The target is the DUF3224 domain-containing protein from *Thermocrispum agreste*, and the binder is a minibinder of 74 residues.

Target sequence: MTDNTLTVQTWDEHIVSGSKGTPRVAHAHATYEYAGLIEGASIADALLYYAETGDDGDSTSFALERIEGTVEGRKGSFIVRHEYRISAATHHVSSTFTVVPGSATGELTGMTGSGTTSGSSQTMNYTFEPVFG

Starting binder sequence: DDDVVYTITLTEDEDGVTLELTITDPETGATGTVYVKYNPDNPDDYSYRLEGDLDLLFANPPQIRRLLRRFLAR

Folding the sequences together gives this model.
């Protein structure tokens, strides 16, 4: 039995609109490795809003992430849509995510579902409740 | 932390300046790397990449932040 975790492998970020020290939008391209209910690898792309001084937790973002591997032993790929929140009070990162309808392939075809991610380190925890088609 | 090793490399090309900072834990051999690329002629052209053992990078934030700020010439 393995905990449901995702681990950041790489994170590439750059400002796309605005300037450092101002309200601004950044793009992050990230890769992850999943263990537990989901096993495999993923690539995510996020647009992040930073407030003028927000380098210590005041950001929100949306991301699309394509995951390829297995879900409960069923092989395929799928895309999830995240909404991330960072709490300045707790310095914690969390998201809610849903499977993009129609995105699942292979043995996952028709899968829907939702989940959450949370954590404050390179390895985070997730929940996922798949509904197989 | 007295147990980590830092390596800093500064590279300049036609697109800007790249600072590579690598932290190594000599006991485990684990490494974490941050790359920062900026263009002194275009301050909006700023990016960074993290790879390797990111927890090692973030376990040393005051030292890392001071090194990055010094080399990025704020």
């Amino acid at each position: 039995m393995t905990d449901n975790t995702l681990t950041v492998q790489t994170w590439d970020e750059h400002i796309v609109s605005g300037s450092k020290g101002t309200p601004r939008v950044a793009h992050a391209h990230a890769t992850y490795e999943y263990a537990g209910l989901i096993e495999g690898a993923s690539i995510a792309d996020a647009l992040l809003y930073y407030a003028e001084t927000g380098d210590d937790g005041d950001s929100t973002s949306f991301a699309l992430e394509r995951i390829e591997g297995t879900v409960e032993g069923r092989k395929g790929s799928f895309i999830v849509r995240h909404e991330y929140r960072i709490s300045a009070a707790t310095h914690h990162v969390s998201s809610t995510f849903t499977v993009v309808p129609g995105s699942a392939t292979g043995e996952l075809t028709g899968m829907t579902g939702s989940g959450t991610t949370s954590g404050s380190s390179q390895t985070m925890n997730y929940t996922f409740e798949p509904v197989f088609g | 932390d007295d147990d980590v090793v830092y390596t800093i490399t500064l590279t300049e090309d036609e697109d800007g300046v790249t600072l590579e900072l690598t932290i190594t834990d000599p006991e485990t051999g684990a490494t974490g790397t941050v790359y920062v690329k900026y263009n002194p002629d275009n301050p909006d052209d700023y990016s960074y990449r993290l790879e390797g053992d990111l927890d090692l990078l973030f376990a040393n934030p005051p030292q890392i932040r001071r090194l990055l700020r010094r080399f990025l010439a704020r």

Nothing here has been measured in the laboratory: the structures and the effects of the mutations alike are computed predictions.

## Trial 1: Y46T and L50K

The first candidate changes two residues on the binder's fourth strand. In the parent, Tyr46 makes only slight contact with the target's Glu13, His14, Ile15 and Lys20, while Leu50 forms a backbone-to-backbone hydrogen bond with the target's Trp11.

Together the mutations are expected to reduce affinity, so the parent is kept. The model cannot place this candidate reliably, so its new contacts are unknown. One possible reason is that L50K puts a charged side chain beside Trp11, where a nonpolar one had been.

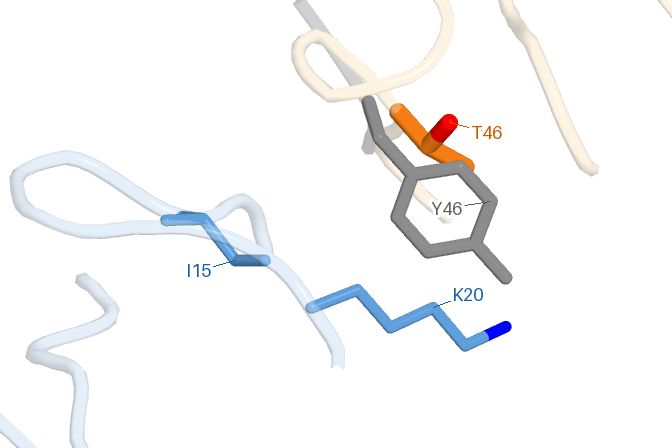
Y46T near the target's Ile15 and Lys20, with the old side chain in gray, the new one in orange and the target's residues in blue. Each close-up shows one of several predicted models, with close polar atoms joined by dashes; the description keeps to bonds found in a majority of the models.

## Trial 2: P61L

This candidate carries a single mutation on the binder's helix. Pro61 has no lasting contact with the target.

Computed binding goes up, and the candidate becomes the new parent. Leu61 now lightly touches the target's His91. The contact is small, but a larger nonpolar side chain probably covers a little more of the target here. As the only mutation, P61L accounts for the whole predicted gain.

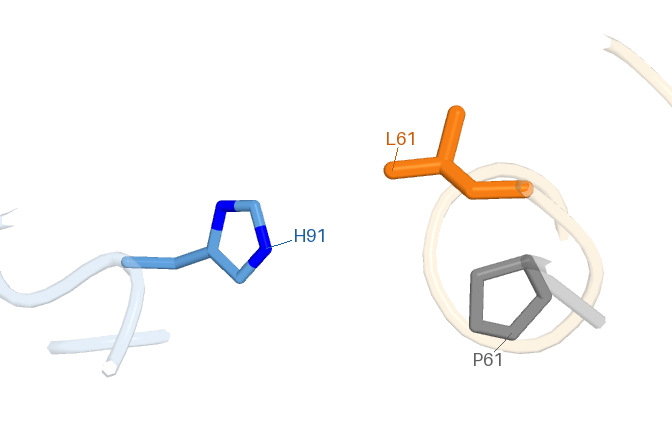
P61L beside the target's His91.

## Trial 3: D44E, E51K and L54Y

Three sites change at once. Asp44, in a loop, has no lasting contact in the parent, and Glu51, on the fourth strand, only grazes the target's Gln9 and Thr10. Leu54, at the start of the helix, lies against Val8 and Gln122 of the target, and its backbone hydrogen-bonds to Gln122.

The combination is computed to be strongly unfavorable, and the parent stays. No reliable pose is available to show what the new residues do. Tyr54 may bring an unwelcome polar hydroxyl close to nonpolar Val8, but the three effects cannot be separated.

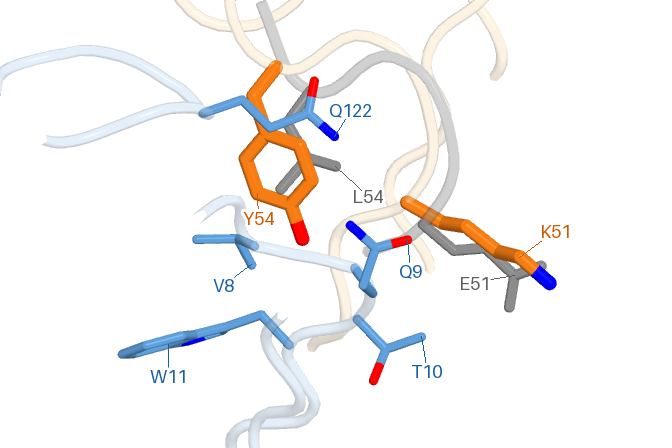
L54Y and E51K near the target's Val8, Gln9, Thr10, Trp11 and Gln122.

## Trial 4: R49Q, L50I and R65Q

Two of these mutations remove a positive charge. On the fourth strand, Arg49 packs against the target's Thr10 and Asp12 and forms a salt bridge with Asp12. On the helix, Arg65 forms another with the target's Asp56 and also packs against the target's Asp55. Between them in sequence order, Leu50 keeps its backbone hydrogen bond with Trp11.

Predicted binding weakens greatly, and the candidate is dropped. Its pose is too uncertain to read. The likely reason is charge: glutamine is polar but neutral, so it cannot form a salt bridge with either aspartate.

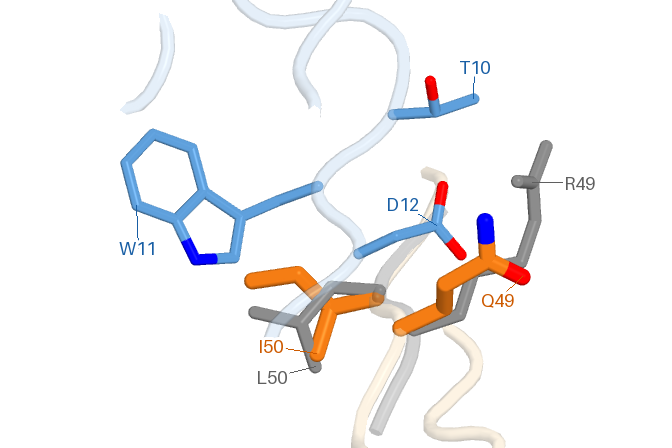
R49Q and L50I near the target's Thr10, Trp11 and Asp12, with the candidate laid onto the parent's pose.

## Trial 5: D44E, D53E and D55S

Here three aspartates change. Asp44 has no lasting contact, and Asp53 lightly touches the target's Gln122. The binder's Asp55, near the start of the helix, packs against the target's Ser121 and Gln122, and its side chain hydrogen-bonds to the backbone of Gln122.

This set is predicted to weaken binding by a large margin, leaving the parent in place. Again there is no dependable pose. Serine is shorter than aspartate and carries no charge, so it may not replace the hydrogen bond at position 55, though the other two mutations could contribute.

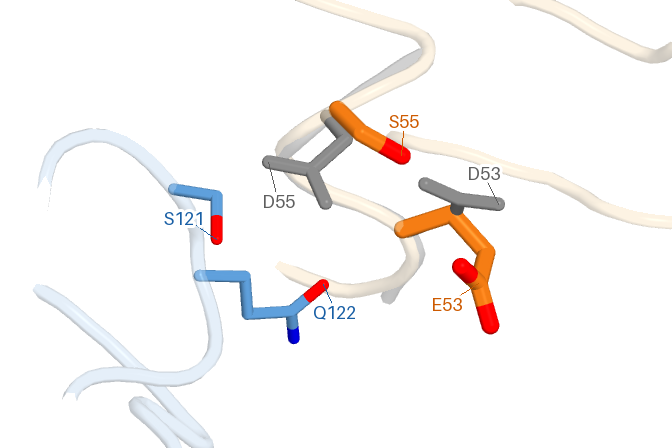
D55S and D53E near the target's Ser121 and Gln122, with the candidate laid onto the parent's pose.

## Trial 6: Y48R, R49I, E51L and D55H

This candidate alters much of the contact surface. Tyr48 packs on the target's Trp11 and Glu13 and hydrogen-bonds to Glu13 through both backbone and side chain. Arg49 holds its salt bridge with Asp12, Glu51 grazes Gln9 and Thr10, and the binder's Asp55 bonds to the backbone of Gln122.

A large drop in computed binding follows, and the parent is unchanged. The new contacts cannot be modelled with confidence. A probable contributor is R49I, which leaves Asp12 without its positively charged partner.

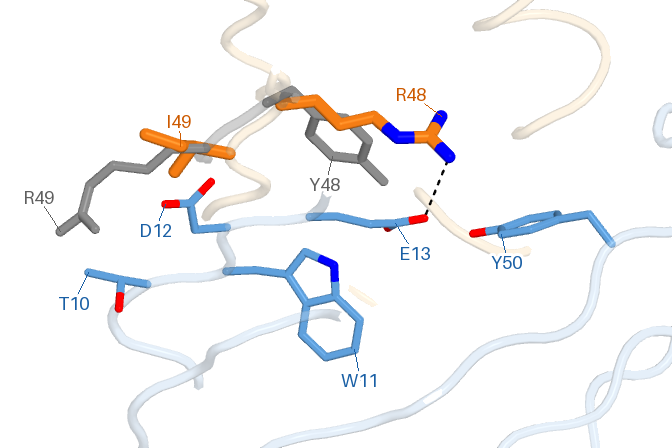
Y48R and R49I near the target's Thr10, Trp11, Asp12, Glu13 and Tyr50.

## Trial 7: G16H, L50K, L54F and L61R

Gly16, on the second strand, is away from the target. The other three sites are at the interface: Leu50 bonds to Trp11 through its backbone, Leu54 packs on Val8 and Gln122, and Leu61 lightly touches His91.

Taken together, the four mutations are computed to be highly unfavorable, so none is carried forward. The model offers no trustworthy pose. L50K and L61R both replace a nonpolar side chain with a charged one, which may suit the surroundings of Trp11 and His91 poorly.

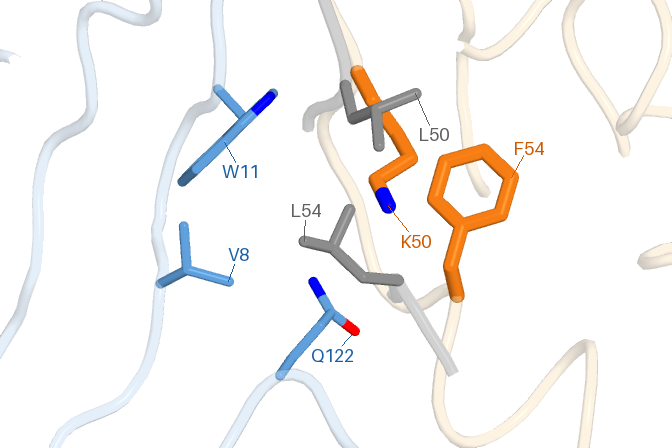
L50K and L54F near the target's Val8, Trp11 and Gln122.

## Trial 8: S47Y, Y48H and L50W

Three fourth-strand residues change. Ser47 packs on the target's His14, Tyr48 on Trp11 and Glu13, and Leu50 bonds to Trp11 through its backbone.

Computed binding is essentially unchanged, and the parent is retained. Tyr47 still packs on His14. His48 keeps the backbone bond to Glu13 but loses the packing on Trp11, while Trp50 gains packing on that same residue. Asp44 and Tyr46 also pick up contacts. The aromatic contact lost at position 48 may be offset by the one gained at position 50.

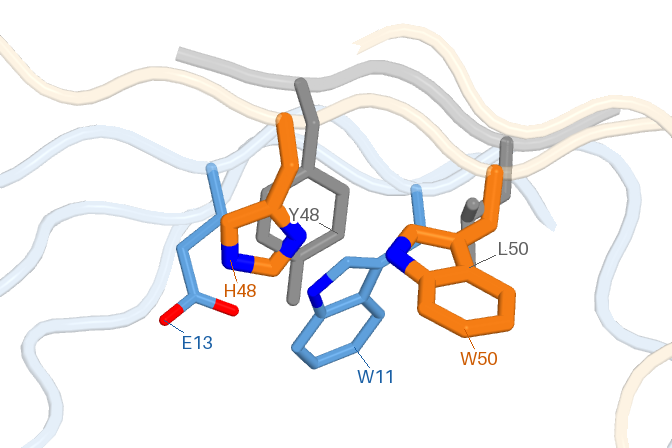
Y48H and L50W near the target's Trp11 and Glu13.

## Trial 9: I23V and L54F

Ile23, on the second strand, does not touch the target. Leu54 packs on Val8 and Gln122, with a backbone hydrogen bond to Gln122.

This pair is expected to enhance affinity and gives a new parent. Val23 remains out of contact. Phe54 keeps everything Leu54 had and also reaches Gln9, Thr10 and Trp11. Its larger aromatic surface is the likelier source of the gain, although I23V was not tested separately.

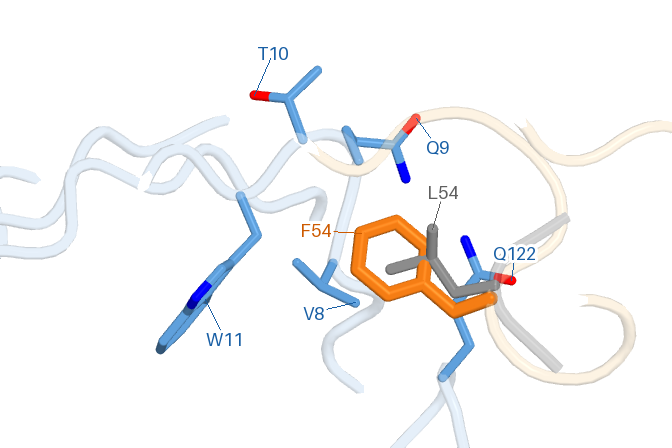
L54F among the target's Val8, Gln9, Thr10, Trp11 and Gln122.

## Trial 10: S47R, R49Q and D55I

All three sites touch the target in the parent. Ser47 packs on His14, Arg49 pairs with Asp12, and the binder's Asp55 packs on Ser121 and hydrogen-bonds to the backbone of Gln122.

The outcome is a large predicted loss, and the parent stands. The binder settles in a different pose, in which none of the three new residues has a lasting contact with the target. Losing Arg49's charge and Asp55's polar side chain may have loosened the original arrangement.

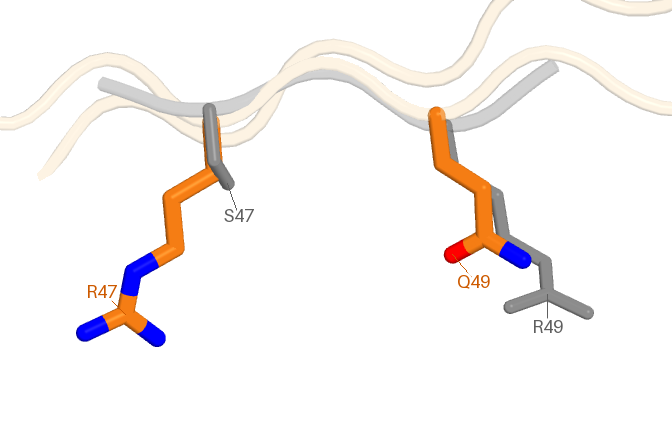
R49Q and S47R, with the old binder laid onto the new pose and no target residue close enough to be drawn.

## Trial 11: E14G, P43D, R65K and L72M

Of these four residues, only Arg65 meets the target, through its salt bridge with Asp56. Glu14 and Pro43 lie in loops and Leu72 on the helix, all without lasting contact.

Computed binding goes up, and all four mutations enter the new parent. Yet Lys65 only brushes the target's Asp55, with no salt bridge seen, and the other three still touch nothing. The contacts do not explain the gain.

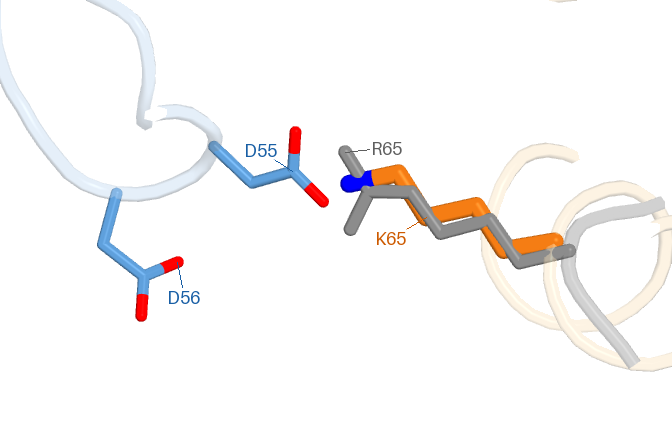
R65K near the target's Asp55 and Asp56.

## Trial 12: D44S, Y48F and Q63E

Asp44 lightly touches the target's Lys20. Tyr48 packs on Trp11 and Glu13 and hydrogen-bonds to Glu13 through both backbone and side chain. Gln63, on the helix, is out of contact.

The candidate is predicted to strengthen binding and becomes the parent. The side chain of Ser44 now hydrogen-bonds to the backbone of Gly18 and to Ser19. Phe48 gives up the side-chain bond but keeps its packing and backbone bond, and Glu63 still touches nothing. Asp43 and Tyr46 gain backbone bonds to Lys20 and Ile15. A small polar residue at position 44 seems to suit this loop, though the gain belongs to the set.

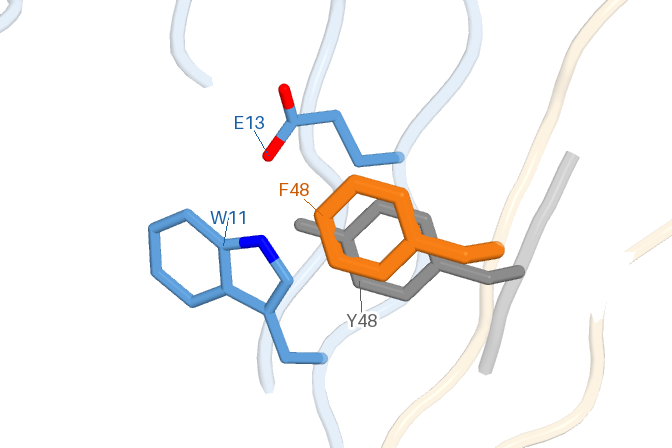
Y48F beside the target's Trp11 and Glu13.

## Trial 13: F48H, G52Y and K65Y

Phe48 packs on Trp11 and Glu13, and Gly52, in a loop, bonds to Gln122 through its backbone. Lys65 now forms a salt bridge with the target's Asp56.

Affinity is expected to fall sharply, so the parent is kept. His48 loses Trp11, Tyr52 packs on Gln122 without the backbone bond, and Tyr65 merely grazes Asp56. Part of the loss probably reflects tyrosine's lack of a positive charge to pair with Asp56.

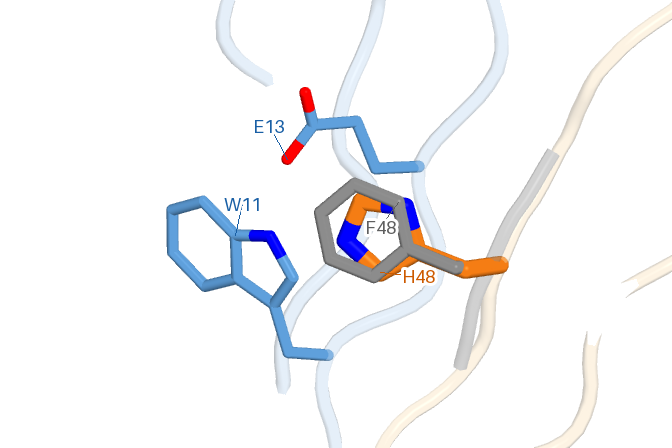
F48H beside the target's Trp11 and Glu13.

## Trial 14: G16H, T33I and F71Y

Gly16 and Thr33 lie on the second and third strands and Phe71 on the helix. None touches the target.

The three are together computed to be favorable, and they are carried forward. His16, Ile33 and Tyr71 also stay clear of the target, so the contacts give no reason for the improvement.

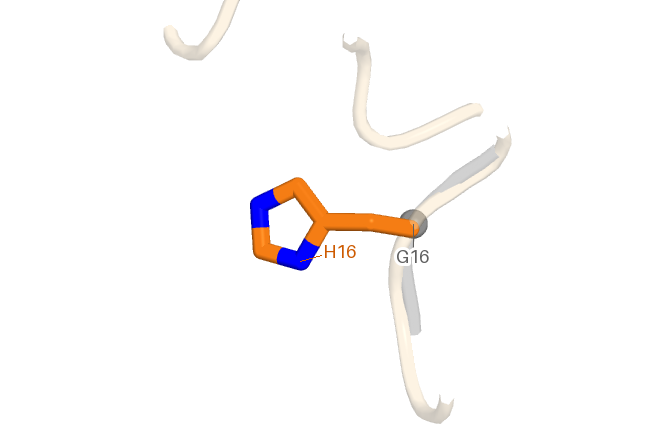
G16H, with no target residue close enough to be drawn.

## Trial 15: D43L

One loop residue changes. Asp43 forms a backbone-to-backbone hydrogen bond with the target's Lys20.

The mutation is predicted to weaken binding, and the parent remains. Leu43 keeps the backbone bond, but neighboring Ser44 loses its hydrogen bonds to Gly18 and Ser19 and only packs on Ser19. Losing a negative charge close to positively charged Lys20 may also count against leucine.

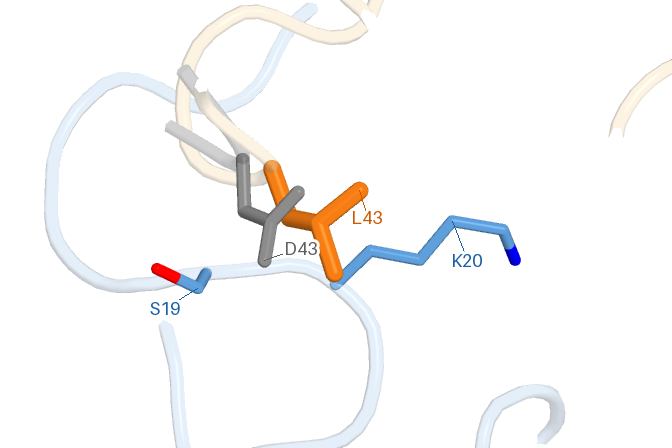
D43L near the target's Ser19 and Lys20.

## Trial 16: F48E, G52N and F58M

Phe48 packs on Trp11 and Glu13, Gly52 bonds to Gln122 through its backbone, and Phe58, on the helix, packs on His91.

This candidate is computed to be far less favorable than the parent, which stays. No reliable pose shows the new contacts. F48E would place a negative charge near the target's own Glu13, and repulsion between them is a plausible part of the loss.

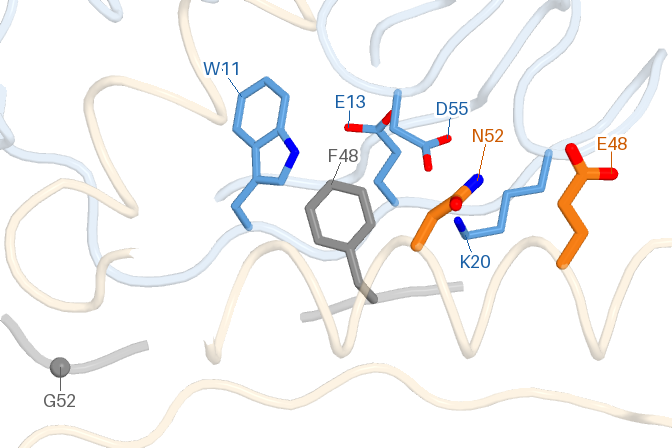
F48E and G52N near the target's Trp11, Glu13, Lys20 and Asp55, with the candidate laid onto the parent's pose.

## Trial 17: R49K and E51Q

Arg49 packs on Thr10 and Asp12 and forms a salt bridge with Asp12. Glu51 grazes Gln9 and Thr10.

Predicted affinity barely moves, and the parent is retained. Lys49 still packs on Thr10 and Asp12, although no salt bridge is seen, and Gln51 touches the target as lightly as before. Lysine's positive charge near Asp12 may be enough to preserve most of the effect.

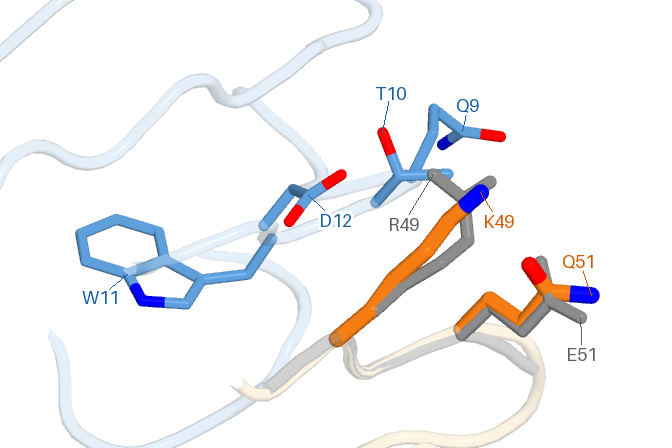
R49K and E51Q near the target's Gln9, Thr10, Trp11 and Asp12.

## The best design and what the target wants

The best design is the parent that emerged from Trial 14, and its computed binding is far stronger than that of the starting binder.

Final binder sequence: DDDVVYTITLTEDGDHVTLELTVTDPETGATGIVYVKYNPDNDSDYSFRLEGDFDLLFANLPEIKRLLRRYMAR

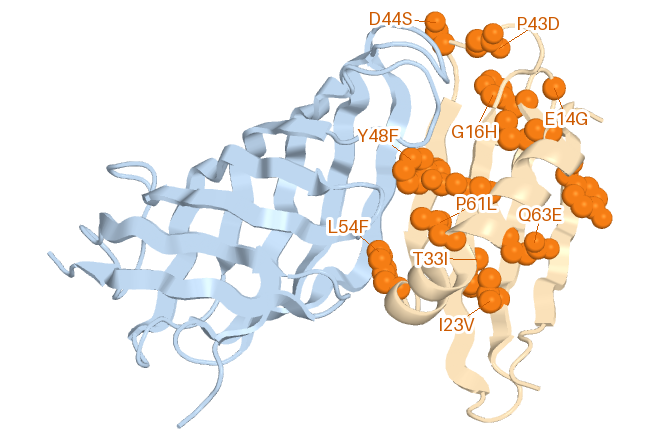
The whole complex, with the target in pale blue, the binder in pale orange and the side chains that differ from the start as orange spheres.

The predictions favor a binder whose fourth strand runs along the target's strand from Thr10 to Ile15, with its helix covering Val8, Gln122 and His91. Position 48 wants an aromatic side chain against Trp11: Tyr and Phe both serve, His brings no gain, and the sets containing Arg or Glu do badly. Position 49 wants a positive charge facing Asp12, and so, less certainly, does position 65 facing Asp56. Every set that neutralizes either one loses heavily.

Phe is favored at position 54 and a nonpolar Leu at position 61. At position 55, Asp bonds to the backbone of Gln122, and each set that replaces it fails. In the loop, Asp43 is supported by a mutation tested alone, while Ser44 fits beside Gly18 and Ser19. Gly52 and Phe58 are best left alone, although they changed only in company.

The main things to avoid are a lost charge at position 49, a negative charge near Glu13, and Lys at position 50, which appears only in losing sets. Finally, some predicted gains came from residues that never touch the target, so contacts alone do not tell the whole story.